Antibody design against a ketosteroid isomerase homolog

The target is a ketosteroid isomerase homolog from Parafilimonas.

Target sequence: MLMAATVNAAFSQNDDKANVLAVERNVADAFSKHSIPTLLAIFTDDATIITPSGQLITKQQLQHRAQPINGLTLSDMQVKIKGNIAIVTGMQTETGKDASGGPYSLKSYFTDVLERKNGAWLITASQATPVQ

Starting antibody Fv, with heavy (H:) and light (L:) chains each numbered sequentially: VH: DVQLQESGPSLVKPSQTLSLTCSVTGDSSTSYEWSWIRKFPGNRLEYMGYVLLGGITNYNPSLKSRISITRDTSKNQYYLDLNSVTTEDTATYYCANSYFEYWGQGTLVTVSA VL: DIVLTQSPATLSVTPGNSVSLSCRASQSISRYLHWYQQKSHESPRLLIKYASELESGIPSRFRGRGRGTRFRLSINSVETEDFGMYFCQQNLNLPLTFGGGTKLEIK

In silico complex, binder last:
């Protein structure tokens, strides 16, 4: 049925955008709450992550990355769905405490690449670039 | 604040599928993980699994072939399906949000012939 | 799976006295341990997160300590409303696991 096929395709893409955005919000929440099991579940096993400081890390190193962070918020997200790949760009604001115990706030533009795997969207590449 | 409430049958026959619904009301804007936990007779608690808002699931390996946790975000509802139940699945079932800050009231499900 | 062993299984106390409950993990879980209280006919209630952080709204007579494999929950000057079950729970490795519980009862 032509109508059913058209509706399914449009509905699937709308659901995909919402699900991808929800994954991004889960990442921010998991960093803010130091939920290590959740952080590890959101990334693919072979994910590559480039931090705002320019470090290239694996997902197994995320628990060390999360330790200084007290909050992570995301804004201005744009989502592009390309079949089983999604690309998200946006702004992230990271807050925490530096080595001297003083508070910090760092804004970065980010790009995340997600892949659909077994009915879920997972992050397979992530990079953030600090805003001057 | 968030309020959670479990609903579903209180009696299920062996070999059937136990199906429960967690309905979430109040301000859930800061909750991104929804879990099912059960308490057996004798006060043993067991984590069953979760679904993240984005659709990612994780299940206790002891249940992995029998359990499914799904969601309908438009209804703010989260579902537990446990297949092929036995009397050993008799328990009080709870849903909870991230870090188990908020728990539902619990619903007792008895599995008996 | 990470096994959490709670002791004692039952602890009898006269209101006004202080108590300490133990939770031991089968392997290091750093500070990723939470404590819950469950009174009769109620759902569990989060008391302490990350071993020592008091949840909002929980009385300061509750205190958590520990790191690694050994954790304790202390209640200073137990009140009649404190009687019930206490559970520890680890949040480092999946599957998440709970201890067997300690029943706090009136002496």

Every structure here is computed, and every binding outcome is inferred from those structures rather than measured.

Step 1 makes a change to the binder's CDR-H2 loop, H:L52G/H:L53W. The predicted outcome for binding is a decline. One leucine loses its side chain, freeing the backbone, while its neighbor becomes a bulky tryptophan. Neither the starting design nor this variant can be placed reliably on the target, so contacts cannot explain the difference. The starting design remains the running best.

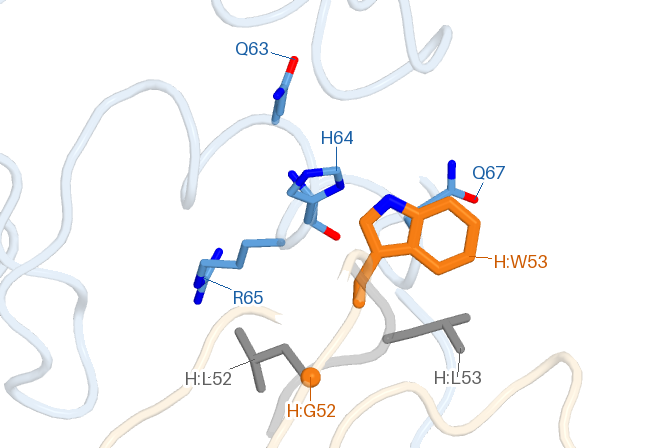
H:L52G/H:L53W near target Q63, H64, R65 and Q67, with the old binder laid onto the new pose, old side chains in gray, new ones in orange and target residues in blue. Each close-up shows one of several predicted models, with close polar atoms joined by dashes; the text counts only contacts that most of the models share.

Step 2 is the mutant H:E33Q/H:L52M, and its predicted binding is diminished. Glutamine removes a negative charge from CDR-H1, and methionine replaces a branched CDR-H2 side chain with a longer, more flexible one. The binding geometry is still uncertain, and the two changes cannot be judged separately.

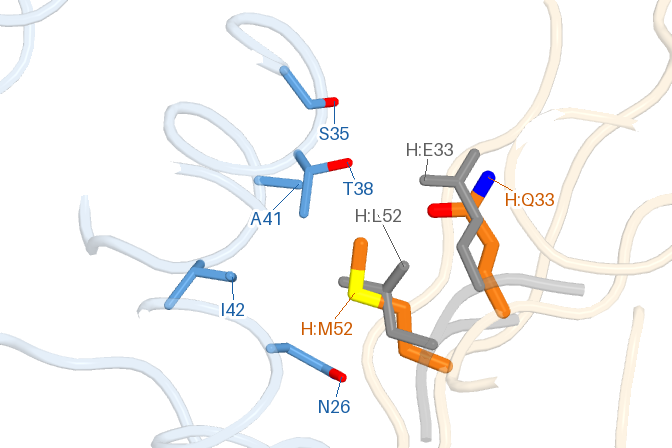
H:E33Q/H:L52M with target N26, S35, T38, A41 and I42.

In step 3, binding with H:G54H/H:Y99Q is predicted to worsen. Histidine adds a ring where CDR-H2 has a flexible glycine, and glutamine puts a polar amide in place of an aromatic ring in CDR-H3. With no dependable placement before or after, the loss cannot be traced to a contact.

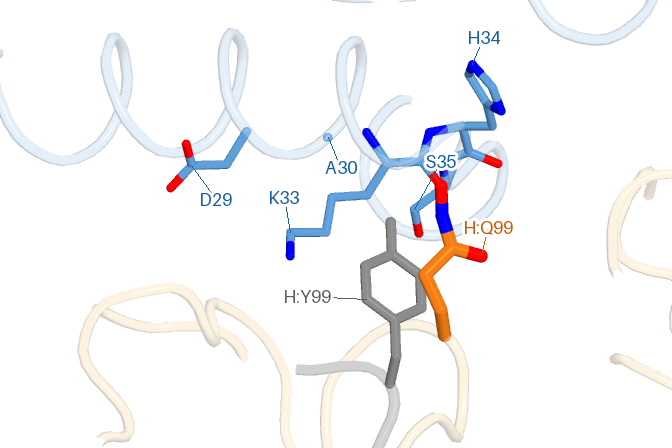
H:Y99Q with target D29, A30, K33, H34 and S35.

Step 4 tests L:Y32W, and the direction of predicted binding is downward. This CDR-L1 position stays aromatic but grows larger and loses its hydroxyl. Because the change comes alone, the decline belongs to it, although the complex is too uncertain to show why.

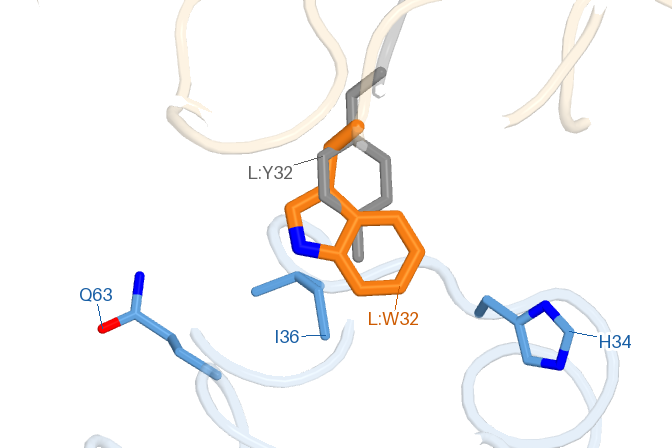
L:Y32W with target H34, I36 and Q63.

Step 5 makes another change at that position, L:Y32N. The computed outcome is a decline. Asparagine is small and polar, and it too leaves the placement unresolved. Both a larger and a smaller residue fall short, which suggests that the size and shape of tyrosine suit this position.

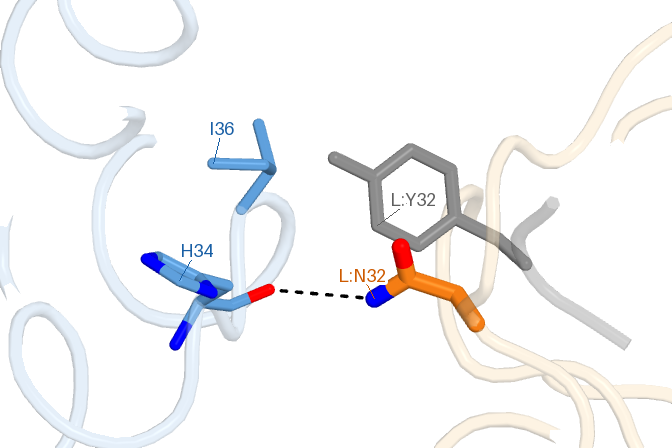
L:Y32N beside target H34 and I36.

Step 6 is the mutant H:Y99T/L:Y50L, and its predicted binding is enhanced. For the first time, the antibody takes a well-defined position on the target. H:T99 in CDR-H3 rests against target K33, and L:L50 in CDR-L2 lies against target H34.

Both changes replace tyrosine with something smaller, and the new residues meet adjacent target side chains. Less bulk at one or both positions may let the loops settle against this stretch, but neither change can take the credit alone. Both are carried forward in the new running best.

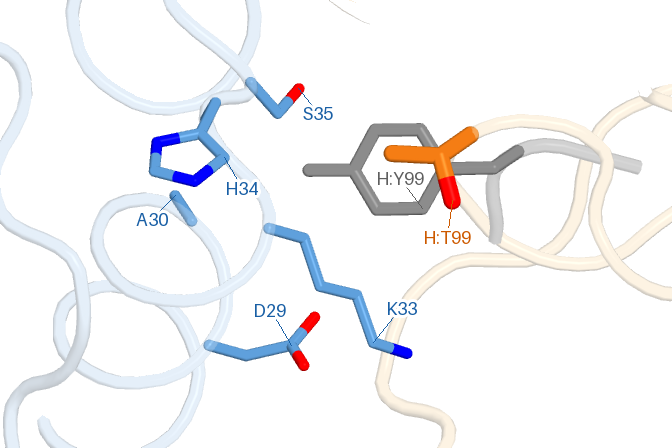
H:Y99T with target D29, A30, K33, H34 and S35.

In step 7, binding with H:L52V/H:L53V is predicted to worsen sharply. In the running best, H:L52 sits against target N26, T38 and I42, and H:L53 against target A22, all in helices. With the valines, the complex is no longer well defined. Valine is hydrophobic too, but it is shorter and branches closer to the backbone, so the likely lesson is that reach and shape matter here as well as hydrophobicity.

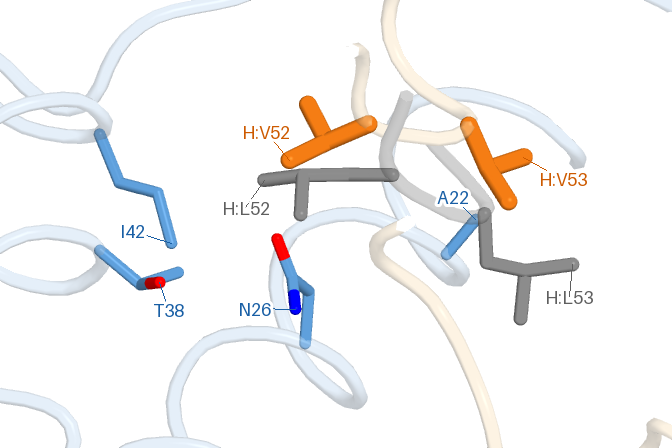
H:L52V/H:L53V with target A22, N26, T38 and I42.

Step 8 tests H:L53Y/L:N93Y, and predicted binding moves downward. Beforehand, H:L53 touches target A22, while L:N93 in CDR-L3 forms a hydrogen bond to target Q63. The variant has no trustworthy placement from which to read new contacts. A tyrosine ring may crowd the helix at A22, or may be too long to reproduce the asparagine's hydrogen bond.

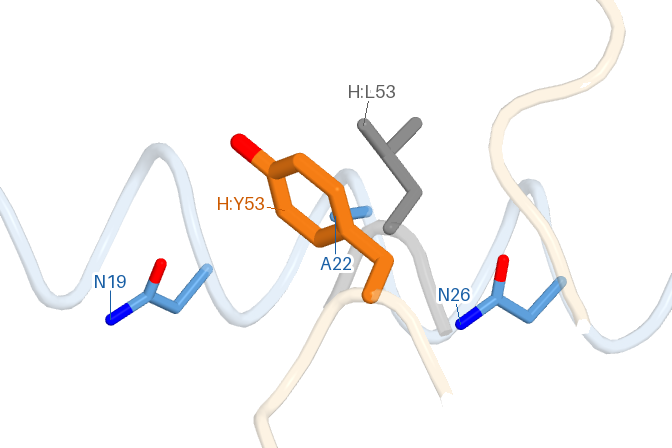
H:L53Y near target N19, A22 and N26.

Step 9 makes the change L:Y32W, this time on the running best from step 6. The predicted outcome is a large decline. Here L:Y32 has a known partner, target I36, whose branched hydrocarbon suits contact with an aromatic ring. With tryptophan, the antibody loses its defined position. The wider ring probably fits poorly in the space that tyrosine occupies, a reading that agrees with step 4.

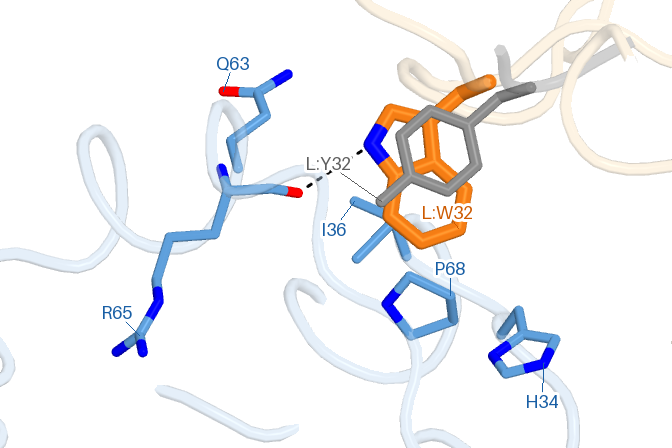
L:Y32W with target H34, I36, Q63, R65 and P68.

Step 10 is the mutant H:L52T/L:L92Y, and its modelled binding is diminished. The leucines being replaced contact target N26, T38 and I42 from CDR-H2, and target Q63 from CDR-L3. Threonine offers less nonpolar surface at the first site, and tyrosine demands more room at the second. Either could account for the loss, but the variant's geometry is too uncertain to decide.

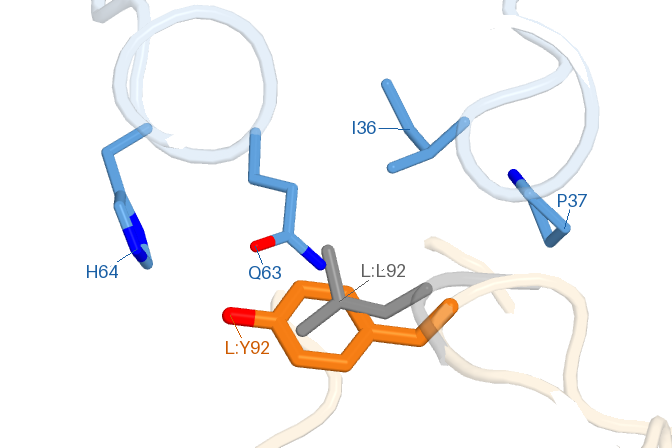
L:L92Y with target I36, P37, Q63 and H64.

In step 11, predicted binding with H:L52Y/L:N91E worsens greatly. In the running best, L:N91 in CDR-L3 hydrogen bonds to the backbone of target H34. Asparagine can both donate and accept hydrogen bonds, whereas charged glutamate only accepts them and is costly to bury. Tyrosine, meanwhile, may overfill the site of H:L52 beside target T38 and I42. These remain inferences, since no reliable complex emerges.

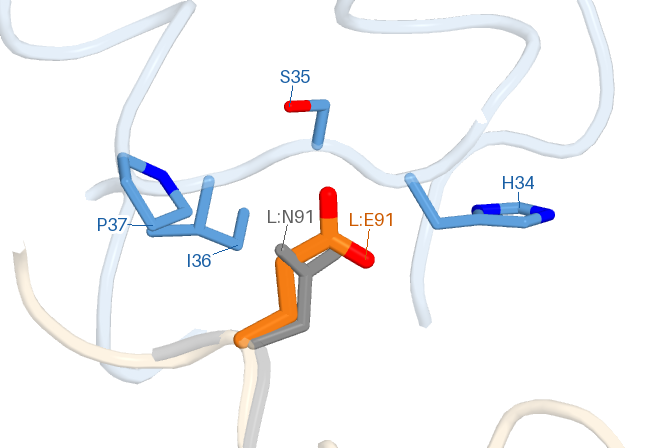
L:N91E with target H34, S35, I36 and P37, the variant laid onto the earlier design's pose.

Step 12 tests H:S98D/H:T99Y in CDR-H3, and the direction of predicted binding is upward. H:S98 only grazes target D29 and K33, whereas H:D98 forms a salt bridge with K33, at the price of sitting near the like charge of D29. H:Y99 keeps the threonine's contact with K33 and also reaches target S35. Elsewhere, H:Y32 and H:G54 gain backbone hydrogen bonds to target N26, and L:R31 gains a hydrogen bond to target H34.

The salt bridge and broader packing plausibly outweigh the repulsion, though the changes are not tested apart. Notice that H:Y99 is the starting residue, so a defined complex does not require threonine there. The new running best differs from the start by H:S98D and L:Y50L.

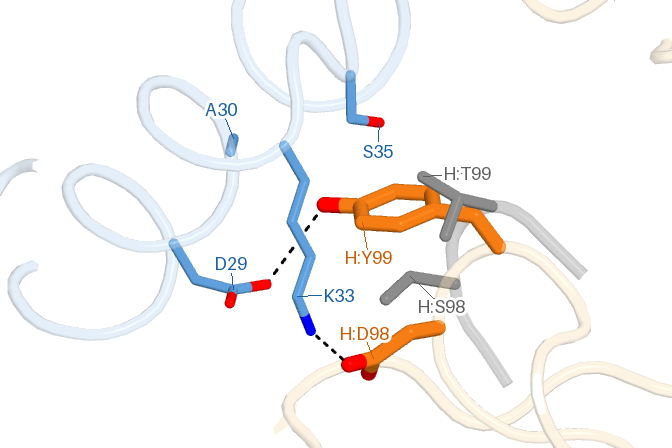
H:S98D/H:T99Y with target D29, A30, K33 and S35.

Step 13 makes a change to the light chain, L:S30T/L:L92I. The expected outcome for binding is a decline. L:S30 in CDR-L1 brushes target Q63, while L:T30 keeps no consistent contact. L:L92 rests against target I36 in this running best, while L:I92 only skims I36 and P37. Both new side chains branch next to the backbone, which may hold them less favorably toward the target.

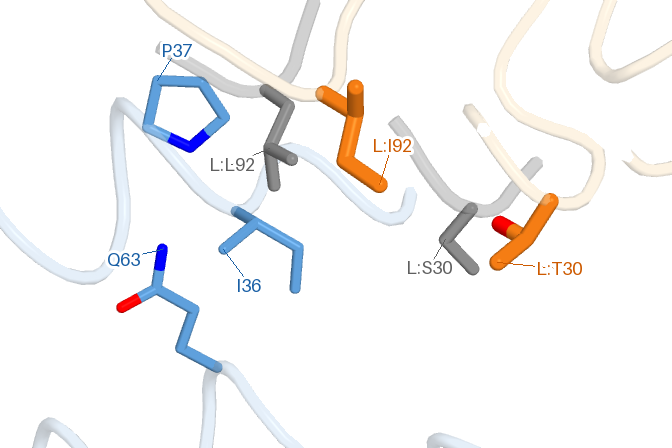
L:S30T/L:L92I with target I36, P37 and Q63.

Step 14 is the mutant H:L52S/H:I56W, and its predicted binding is greatly diminished. H:L52 contacts target N26, T38 and I42, and H:I56 contacts target I42 and L122, so together these CDR-H2 residues cover a largely nonpolar patch. The variant cannot be positioned with confidence. Serine probably leaves part of the patch uncovered, and tryptophan may be too large to stand in for isoleucine.

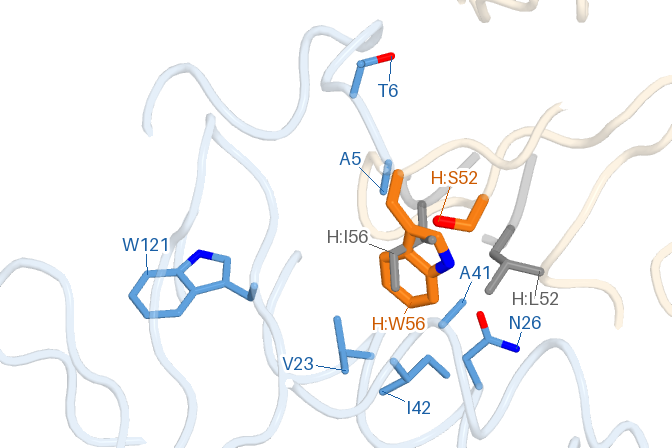
H:L52S/H:I56W with target residues including V23, N26, A41, I42 and W121.

In step 15, binding with H:Y50F is predicted to improve greatly. H:Y50 in CDR-H2 makes only glancing contact with target P37, T38 and A41, whereas H:F50 settles against A41. Other contacts appear as well: H:I56 with target A41, L:N91 with target P37, and H:Y32 with target N26. In exchange, N26 loses its hydrogen bonds with the backbones of H:Y32 and H:G54, and its packing with H:L52.

This change removes only a hydroxyl and comes alone, so it earns the credit. A reasonable inference is that the polar group is poorly accommodated near the alanine's methyl, and that its removal lets the nonpolar surfaces fit together better. A design can therefore advance even while giving up hydrogen bonds. H:Y50F joins the running best.

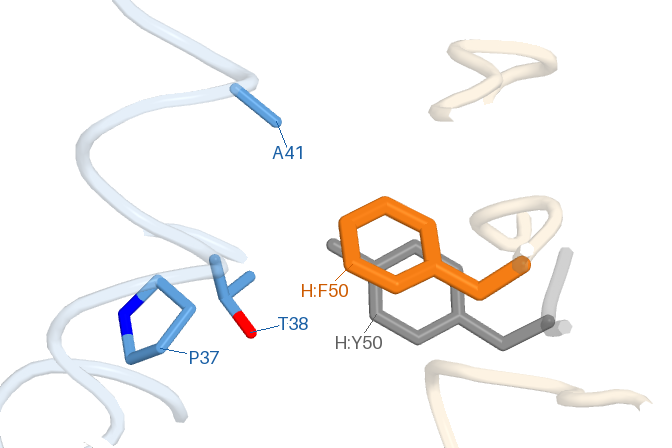
H:Y50F with target P37, T38 and A41.

Step 16 tests H:G54L/L:L92F, and predicted binding moves steeply downward. H:G54 lightly touches target N19, A22 and V23, and H:L54 makes fuller contact with them. L:F92 keeps both the packing and the backbone hydrogen bond that leucine has with target Q63. L:N91 gains a hydrogen bond to the backbone of target H34, while the framework residue H:R71 loses its hydrogen bond to target N19.

These contacts do not readily explain so large a loss. Leucine may strain a turn that needs glycine, or may displace H:R71, but the phenylalanine cannot be ruled out. More contact does not by itself make a better design.

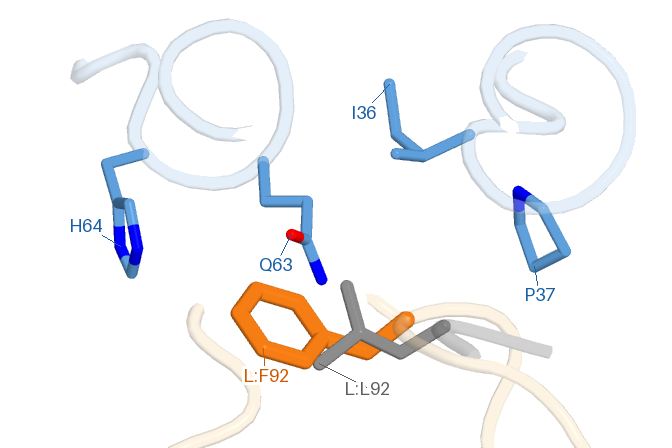
L:L92F with target I36, P37, Q63 and H64.

Step 17 makes the change H:L52S/L:L94V. The predicted outcome is a large decline. H:L52 lies against target T38 and I42, but H:S52 leaves both and only grazes target N26. In CDR-L3, L:V94 retains the leucine's contact with target P37. Elsewhere, H:F50 comes away from target A41, and L:L92 loses its backbone hydrogen bond to target Q63.

There are gains too: H:E33 hydrogen bonds to target N26 and contacts T38, and L:R31 hydrogen bonds to target H34. They evidently do not compensate. The lost nonpolar packing points toward the serine, although the valine may contribute.

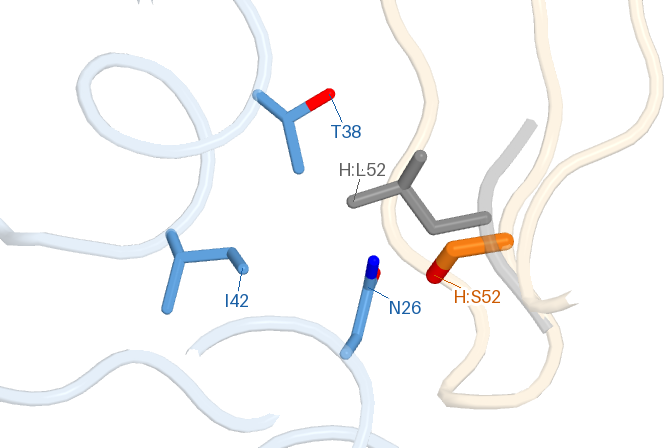
H:L52S with target N26, T38 and I42.

The best design overall is the one from step 15, which carries H:Y50F/H:S98D/L:Y50L relative to the start. It is predicted to bind far better than the starting antibody, and its interface is modelled with confidence.

Final sequence: VH: DVQLQESGPSLVKPSQTLSLTCSVTGDSSTSYEWSWIRKFPGNRLEYMGFVLLGGITNYNPSLKSRISITRDTSKNQYYLDLNSVTTEDTATYYCANDYFEYWGQGTLVTVSA VL: DIVLTQSPATLSVTPGNSVSLSCRASQSISRYLHWYQQKSHESPRLLIKLASELESGIPSRFRGRGRGTRFRLSINSVETEDFGMYFCQQNLNLPLTFGGGTKLEIK

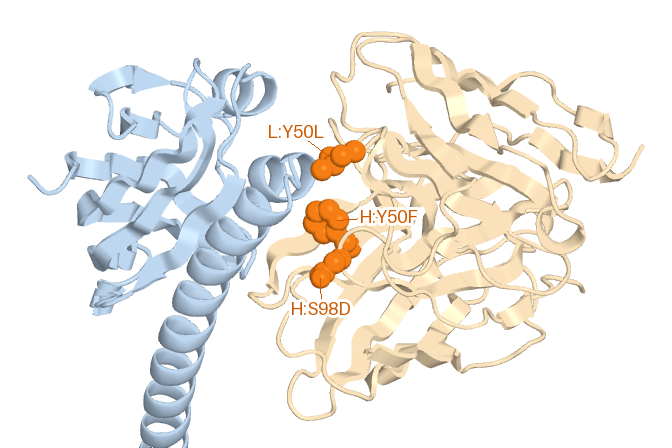
The whole final complex, with the target in pale blue, the binder in pale orange and side chains that differ from the start as orange spheres.

The predictions favor a binder that covers target T38, A41, I42 and L122 with well-fitted nonpolar side chains from CDR-H2: H:F50, H:L52 and H:I56. The clearest evidence is for phenylalanine over tyrosine against A41. Every variant replacing H:L52 fares worse, whether the substitute is smaller, larger or more flexible, though each also carries a second change.

At target K33, the favored combination is an acidic H:D98 for the salt bridge and an aromatic H:Y99 for packing, supported by a backbone hydrogen bond from H:T30. Nearby, the ring of H:Y32 lies along target R25, N26 and D29, while the polar side chains of H:E33 and H:R71 hydrogen bond to target T38 and N19, respectively.

On the light chain, the favored design places the aliphatic L:L50 against target H34 and the aromatic L:Y32 against target I36. L:N91, L:L94 and L:L96 gather around target P37, and L:L92 and the amide of L:N93 engage target Q63.

The predictions argue against exchanging L:Y32 for tryptophan or asparagine. With less certainty, since those changes come in pairs, they also argue against shortening the CDR-H2 leucines, adding bulk at H:L53, H:G54 or H:I56, charging L:N91, and replacing L:L92 or L:N93. What they favor overall is closely matched nonpolar packing with a complementary charge at target K33.